# Side-chain swaps in a minibinder against a Ruminococcus DUF1273 protein

How can a small helical protein cover a surface that mixes greasy patches with charges of both signs? The site on this target, a DUF1273 family protein from Ruminococcus, offered leucines and alanines to bury, alongside arginines and carboxylates that would be costly to shield from water without a partner.

Target sequence: MVRSICFTGHRHIVRTELPALLKELRRVLETAIPQGFVDFYAGGALGWDTYCAQTVLDLREEYPCIALHLVLPCSRGEQTARWTEAQKAAYDCIFREADSCEFVSEEYTKSCMRLRNQRLVELADCCICYCSDPAGRSGTAQTVRMAKQKGIPVINLVK

Starting binder, 76 residues: MKKKKIKMSDKAEEILKAFFEHMKAKGKNEDDIDEFLKGLSKSELLILFVYFDDDDDDEITEIIMDLLGKYLKEKQ

No binding measurements enter this account, and every structure and outcome is a prediction. Each variant was made from the running best, initially the starting binder, and compared with it.

## F49K + D56S + Q76P

The binder's Phe49, on helix 3, rested against target Leu46, Ala86, Gln87 and Ala90. Its Asp56 grazed target Arg15, and its terminal Gln76 touched target Asp92 and made a backbone hydrogen bond with Arg96. The variant ranked far lower and could not be placed reliably. A lysine charge on a largely nonpolar patch was a plausible cause.

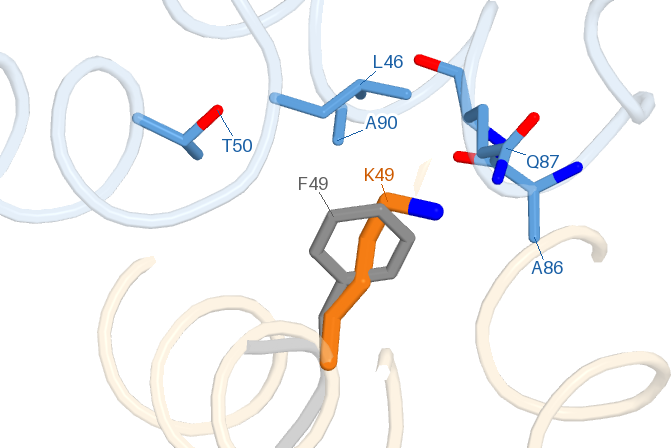
F49K, overlaid on the earlier pose, with the old side chain gray, the new one orange and target Leu46, Ala86, Gln87 and Ala90 blue. Throughout, dashed lines are the polar contacts of just the one model drawn; only those that persist from model to model count as bonds in the text.

## L16E + K42A + L72E

Binder Leu16 touched target Pro19, Lys42 met target Cys93 and formed a salt bridge with Glu97, and Leu72 covered target Ala89, Ala90 and Cys93. These swaps were predicted to be very harmful, leaving no dependable binding mode. Removing the bridge and charging two greasy contacts could each have contributed.

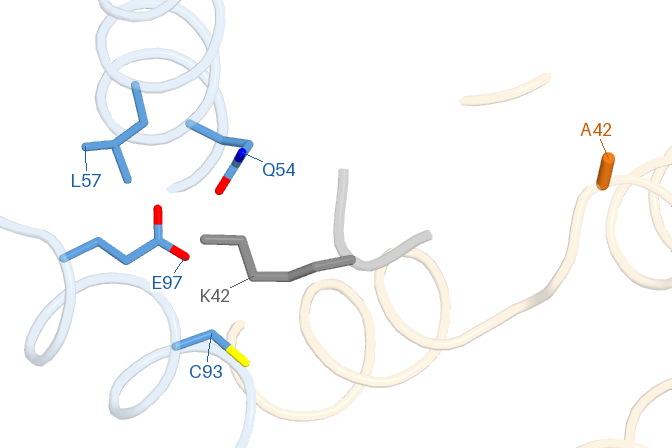
K42A overlaid on the earlier pose, near target Cys93 and Glu97.

## Y51F + Q76M

The binder's Tyr51 lay against target Arg15 and Leu18, with a backbone hydrogen bond to Arg15, while Gln76 met target Asp92 and Arg96. The pair was predicted to be harmless, and the running best stayed. Phe51 kept the tyrosine's contacts, suggesting a dispensable hydroxyl. Met76 lost the hydrogen bond but lay along target Asp92, Cys93 and Arg96.

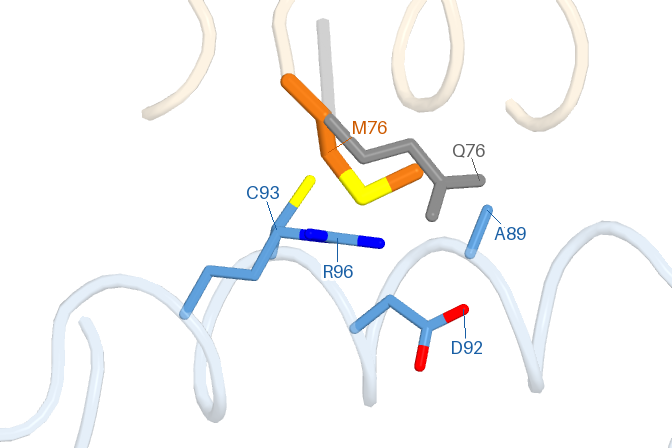
Q76M beside target Asp92, Cys93 and Arg96.

## F49L + K73R

Binder Phe49 covered the patch around target Ala86 and Ala90, and Lys73 paired with target Glu85. Although both swaps were conservative, the variant came out far behind, with no trustworthy pose. Leucine may have been a poor substitute for the broad ring.

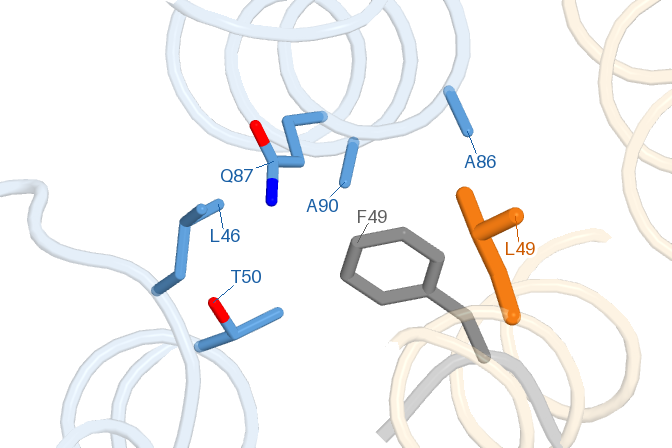
F49L among target Leu46, Ala86, Gln87 and Ala90.

## F49I + D54N

The binder's Phe49 lay on the same patch, and its loop residue Asp54 hydrogen-bonded to target His12 and paired with Arg15. This variant underperformed in silico. Ile49 only brushed target Ala86 and Ala90, Asn54 scarcely reached His12 and Arg15, and binder Ser43 lost its hydrogen bond to target Asp58. Both lost bulk and lost charge probably mattered.

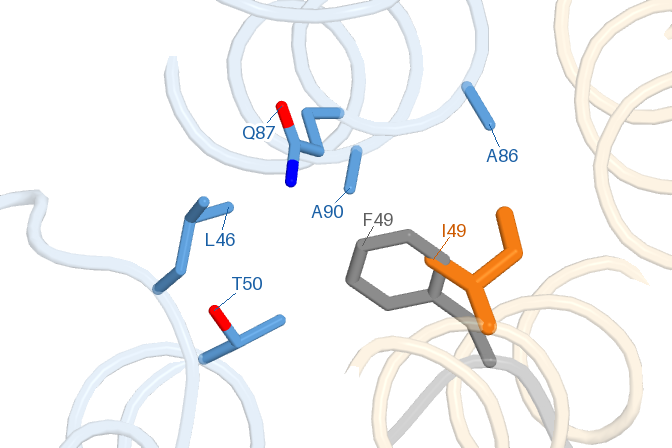
F49I facing target Leu46, Ala86 and Ala90.

## I47P + Y51R

Binder Ile47 touched the target's Tyr51, while the binder's own Tyr51 met target Arg15 and Leu18. The ranking fell steeply, and the complex became uncertain. Proline could have disrupted helix 3, and the new arginine could have repelled target Arg15.

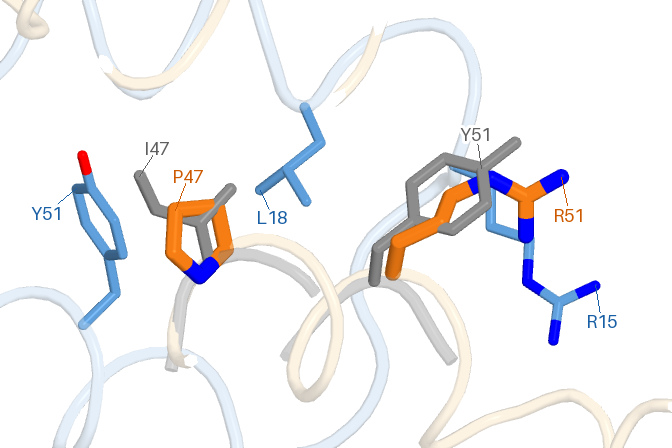
Y51R and I47P overlaid on the earlier pose, with target Arg15, Leu18 and Tyr51.

## S9Y + M65F

Ser9, on binder helix 1, touched target Lys23 and Arg26, and Met65, on helix 4, grazed target Ala86. The variant ranked much lower. Tyr9 kept the serine's partners and Phe65 met target Ala86 and Gln87, but binder residues 53, 72 and 76 each lost a contact. The added bulk may have shifted the binder, though the contacts hardly explained so large a drop.

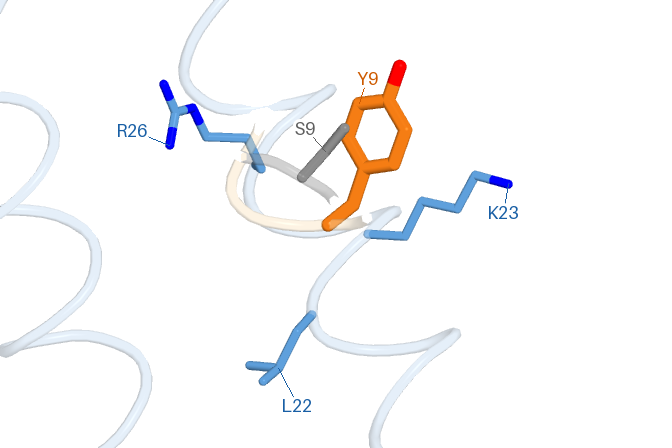
S9Y beside target Leu22, Lys23 and Arg26.

## D53N + D54P

Binder Asp53 formed a salt bridge with target Arg11 and a hydrogen bond with Gln87, while Asp54 engaged target His12 and Arg15. The pair was predicted to be harmful. Asn53 kept the bond to Gln87 and Pro54 leaned on His12, but both salt bridges vanished, suggesting that this basic corner preferred acidic partners.

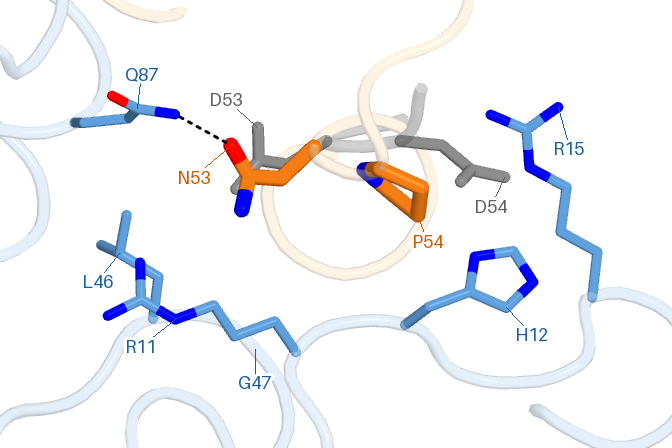
D53N and D54P near target Arg11, His12, Arg15 and Gln87.

## L16N + L46R + F49L

The binder's Leu16 touched target Pro19, its Leu46 touched target Gln54 and Ala90, and its Phe49 also reached Ala90. This variant fell far behind, without a credible docked arrangement. Three hydrophobic contacts changed at once, and the charge at position 46 may have been especially hard to bury.

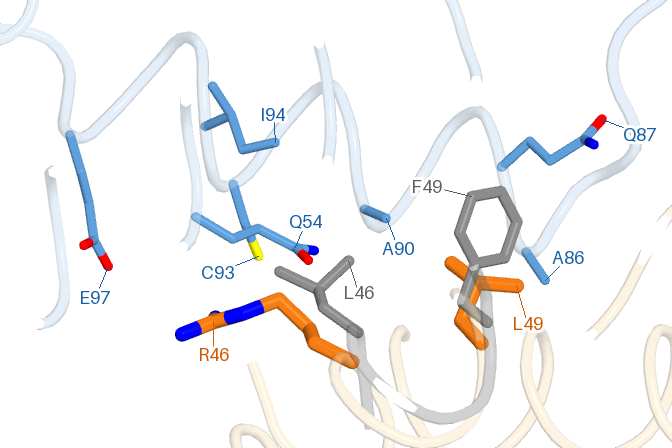
F49L and L46R near target Gln54, Ala86, Ala90 and Ile94.

## F49V + V50L

Next to binder Phe49 on its alanine patch, Val50 contacted target Leu18, Thr50 and Tyr51. The variant ranked lower. Val49 retained only target Ala86, Leu50 lost target Leu18, and the contacts of helix 1 were rearranged. Valine probably left much of the ring's footprint uncovered.

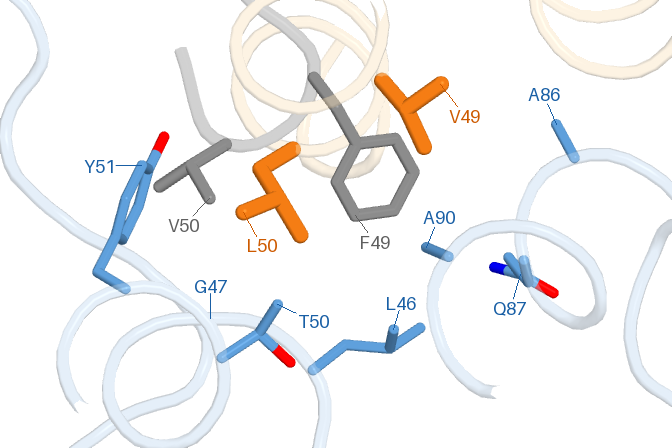
V50L and F49V with target Thr50, Tyr51, Ala86 and Ala90.

## S9E + S43H + F49L

Binder Ser9 met target Lys23 and Arg26, Ser43 hydrogen-bonded to target Asp58, and Phe49 lay over target Ala86 and Ala90. The variant underperformed badly in silico, and its placement was unreliable. Losing the ring was again a suspect, as was crowding by histidine.

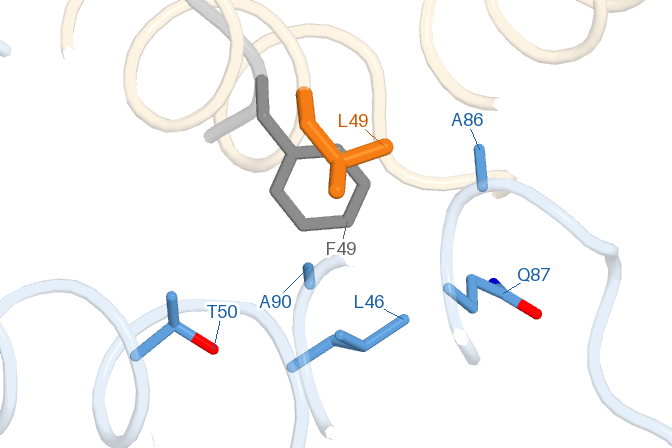
F49L opposite target Thr50, Ala86 and Ala90.

## M8Q + D53A + G69H

The binder's Met8 lay against target Arg26 and Asp58, Asp53 engaged target Arg11 and Gln87, and Gly69 skimmed target Ala86 and Ala89. The prediction put this variant far behind and settled on no firm pose. Alanine could not keep the salt bridge, and histidine may not have fitted where glycine had.

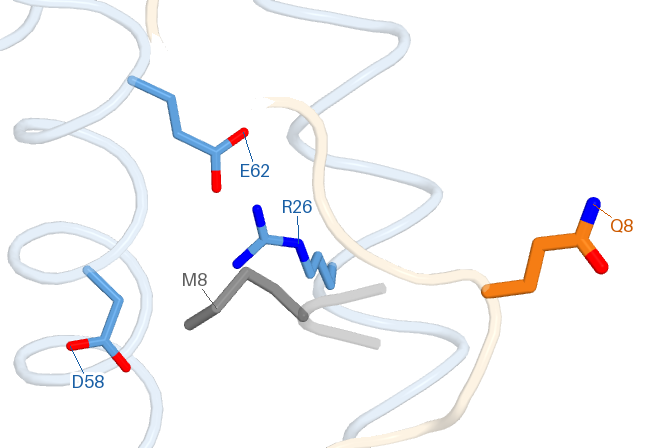
M8Q overlaid on the earlier pose, by target Arg26, Asp58 and Glu62.

## E13Q + D53E + L72I

Binder Glu13 touched target Pro19, Asp53 paired with target Arg11, and Leu72 covered target Ala89, Ala90 and Cys93. These mild swaps were predicted to be very harmful, with no convincing complex. Side-chain length at 53 or branching at 72 may have mattered, but the cause remained unclear.

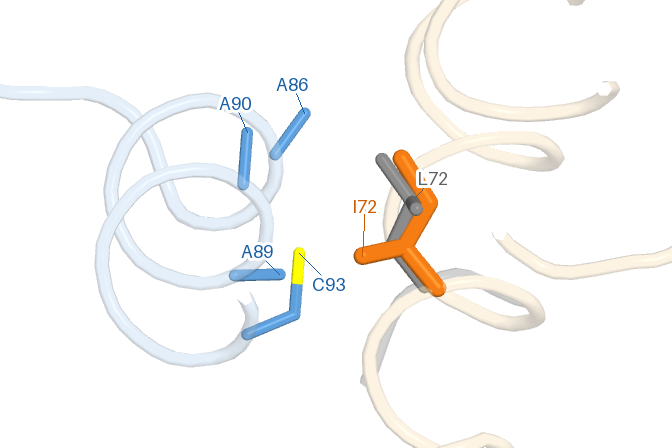
L72I against target Ala89, Ala90 and Cys93.

## L46M + Q76M

The binder's Leu46 sat against target Gln54 and Ala90, and its Gln76 against target Asp92 and Arg96. This variant came out ahead and became the running best. Met46 kept both contacts and reached target Ile94, while Met76 again added target Cys93. Since Q76M had made no difference alongside Y51F, the longer, flexible Met46 seemed the likelier contributor, though it was never tested alone.

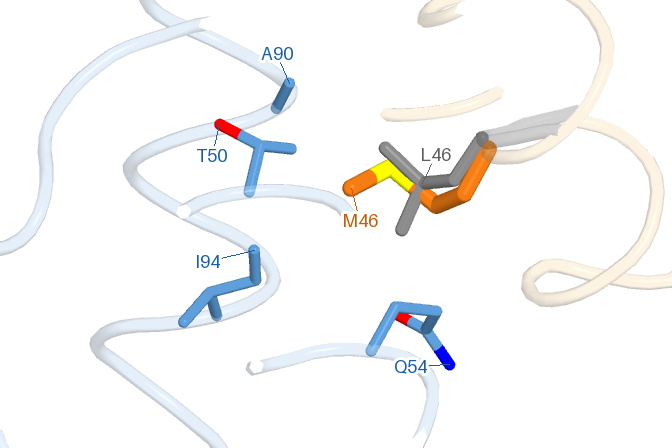
L46M among target Gln54, Ala90 and Ile94.

## F49T + D54W + L72V

In the new running best, Phe49 touched target Thr50, Ala86, Gln87 and Ala90, Asp54 hydrogen-bonded to target His12, and Leu72 met target Ala90 and Cys93. The variant ranked far lower and lacked a well-defined pose. Shrinking both residues around target Ala90 probably stripped away nonpolar contact, and tryptophan may have crowded the loop.

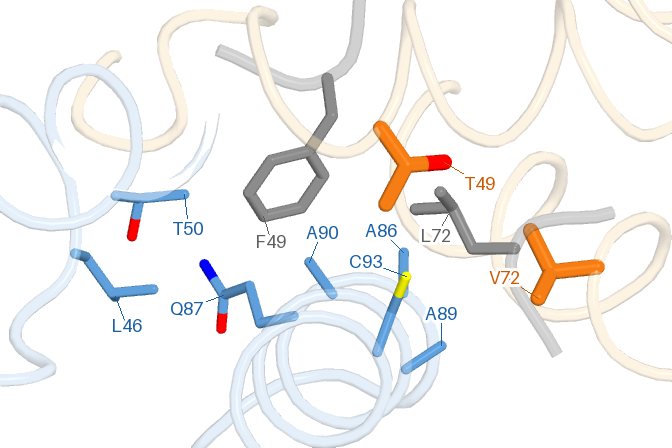
F49T and L72V facing target Ala86, Ala90 and Cys93.

## M8L + S43E + D56P

Binder Met8 touched target Arg26 and Asp58, Ser43 hydrogen-bonded to that same aspartate, and Asp56 had no stable partner. The variant underperformed in silico. Neither Leu8 nor Pro56 held a lasting contact, and Glu43 pressed against target Asp58, likely trading a hydrogen bond for repulsion.

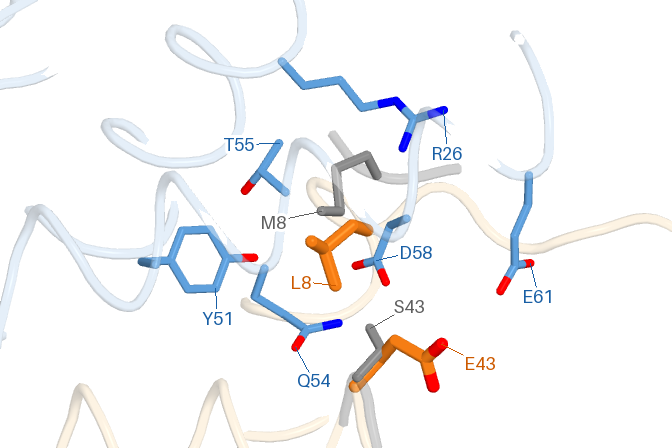
S43E and M8L near target Arg26, Gln54 and Asp58.

## M8L + F52Y + K73R

The binder's Met8 lay on target Arg26 and Asp58, Phe52 grazed target Arg15, and Lys73 paired with target Glu85 and touched Ala89. The combination was predicted to be helpful, and all three swaps were carried forward. Leu8 touched target Arg26 and Glu62, with a backbone hydrogen bond to Arg26, while Tyr52 stayed peripheral. Arg73 kept Ala89 and switched its salt bridge to target Asp92, despite approaching the like charge of target Arg76. No swap could be credited alone, but the earlier losses involving M8L and K73R probably owed more to their companions.

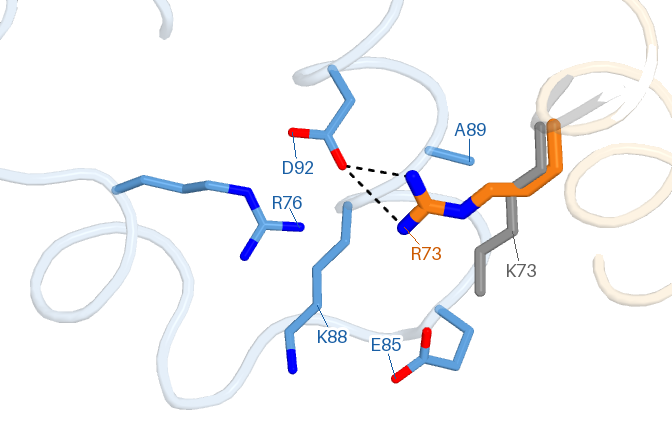
K73R among target Arg76, Glu85, Ala89 and Asp92.

## S9A + V50L

Binder Ser9 now touched target Lys23, and Val50 touched target Leu18 and Tyr51. The variant ranked about level, so neither swap was kept. Ala9 added target Leu22 and Leu50 traded Leu18 for Thr50, while binder Leu8 lost its hydrogen bond and Asp10 its salt bridge to target Lys23. Gains and losses apparently cancelled, which also pointed to F49V as the main problem in the earlier pairing with V50L.

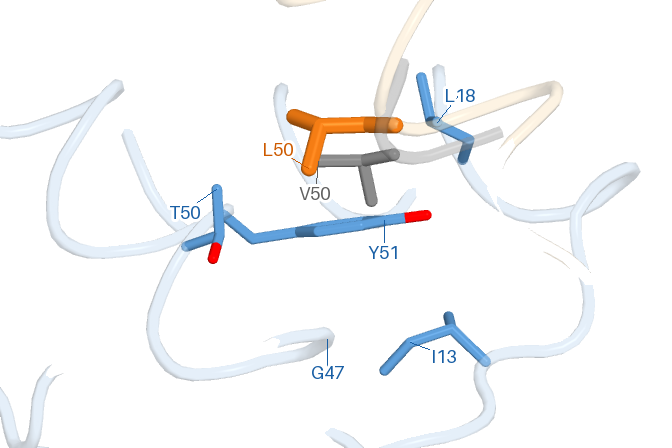
V50L beside target Leu18, Thr50 and Tyr51.

## K7D + S9A + M65D

Binder Lys7 had no persistent contact, Ser9 met target Lys23, and Met65 rested on target Ala86. This variant came out far behind. Asp7 stayed free and Ala9 kept Lys23. Asp65 hydrogen-bonded to target Thr84 and the backbone of Glu85 and Ala86, while binder Leu8 and Ala12 lost contacts. The new bonds may not have repaid the cost of drawing a carboxylate out of water near target Glu85.

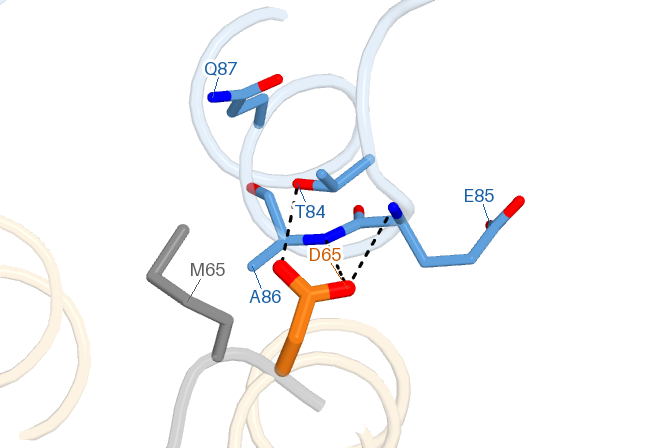
M65D beside target Thr84, Glu85 and Ala86.

## What the predictions favor at this site

The overall best carried M8L + L46M + F52Y + K73R + Q76M. It ranked higher than the starting binder and had a confidently predicted interface.

Final sequence: MKKKKIKLSDKAEEILKAFFEHMKAKGKNEDDIDEFLKGLSKSELMILFVYYDDDDDDEITEIIMDLLGKYLREKM

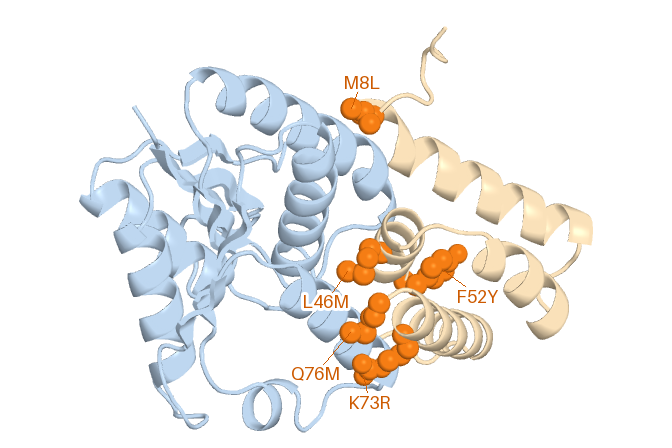
The final complex, with the target pale blue, the binder pale orange and side chains changed from the start as orange spheres.

The predictions favor a nonpolar center on the binder: Phe49 over target Ala86 and Ala90, Met46 reaching target Ile94, and Leu72 against target Ala90 and Cys93. Every variant replacing Phe49 or Leu72 ranked lower, although always with other swaps present. Valine or leucine suited binder position 50, and either tyrosine or phenylalanine suited 51.

Around that center, they favor matched polar partners: binder Asp53, Asp54 and Asp56 facing target Arg11, His12 and Arg15, a small hydrogen-bond donor at 43 for target Asp58, and Lys42 and Arg73 opposite target Glu97 and Asp92. They argue against charges on the nonpolar face, proline within helix 3, added bulk at binder positions 9 and 65 together, and acids beside target Asp58 or Glu85.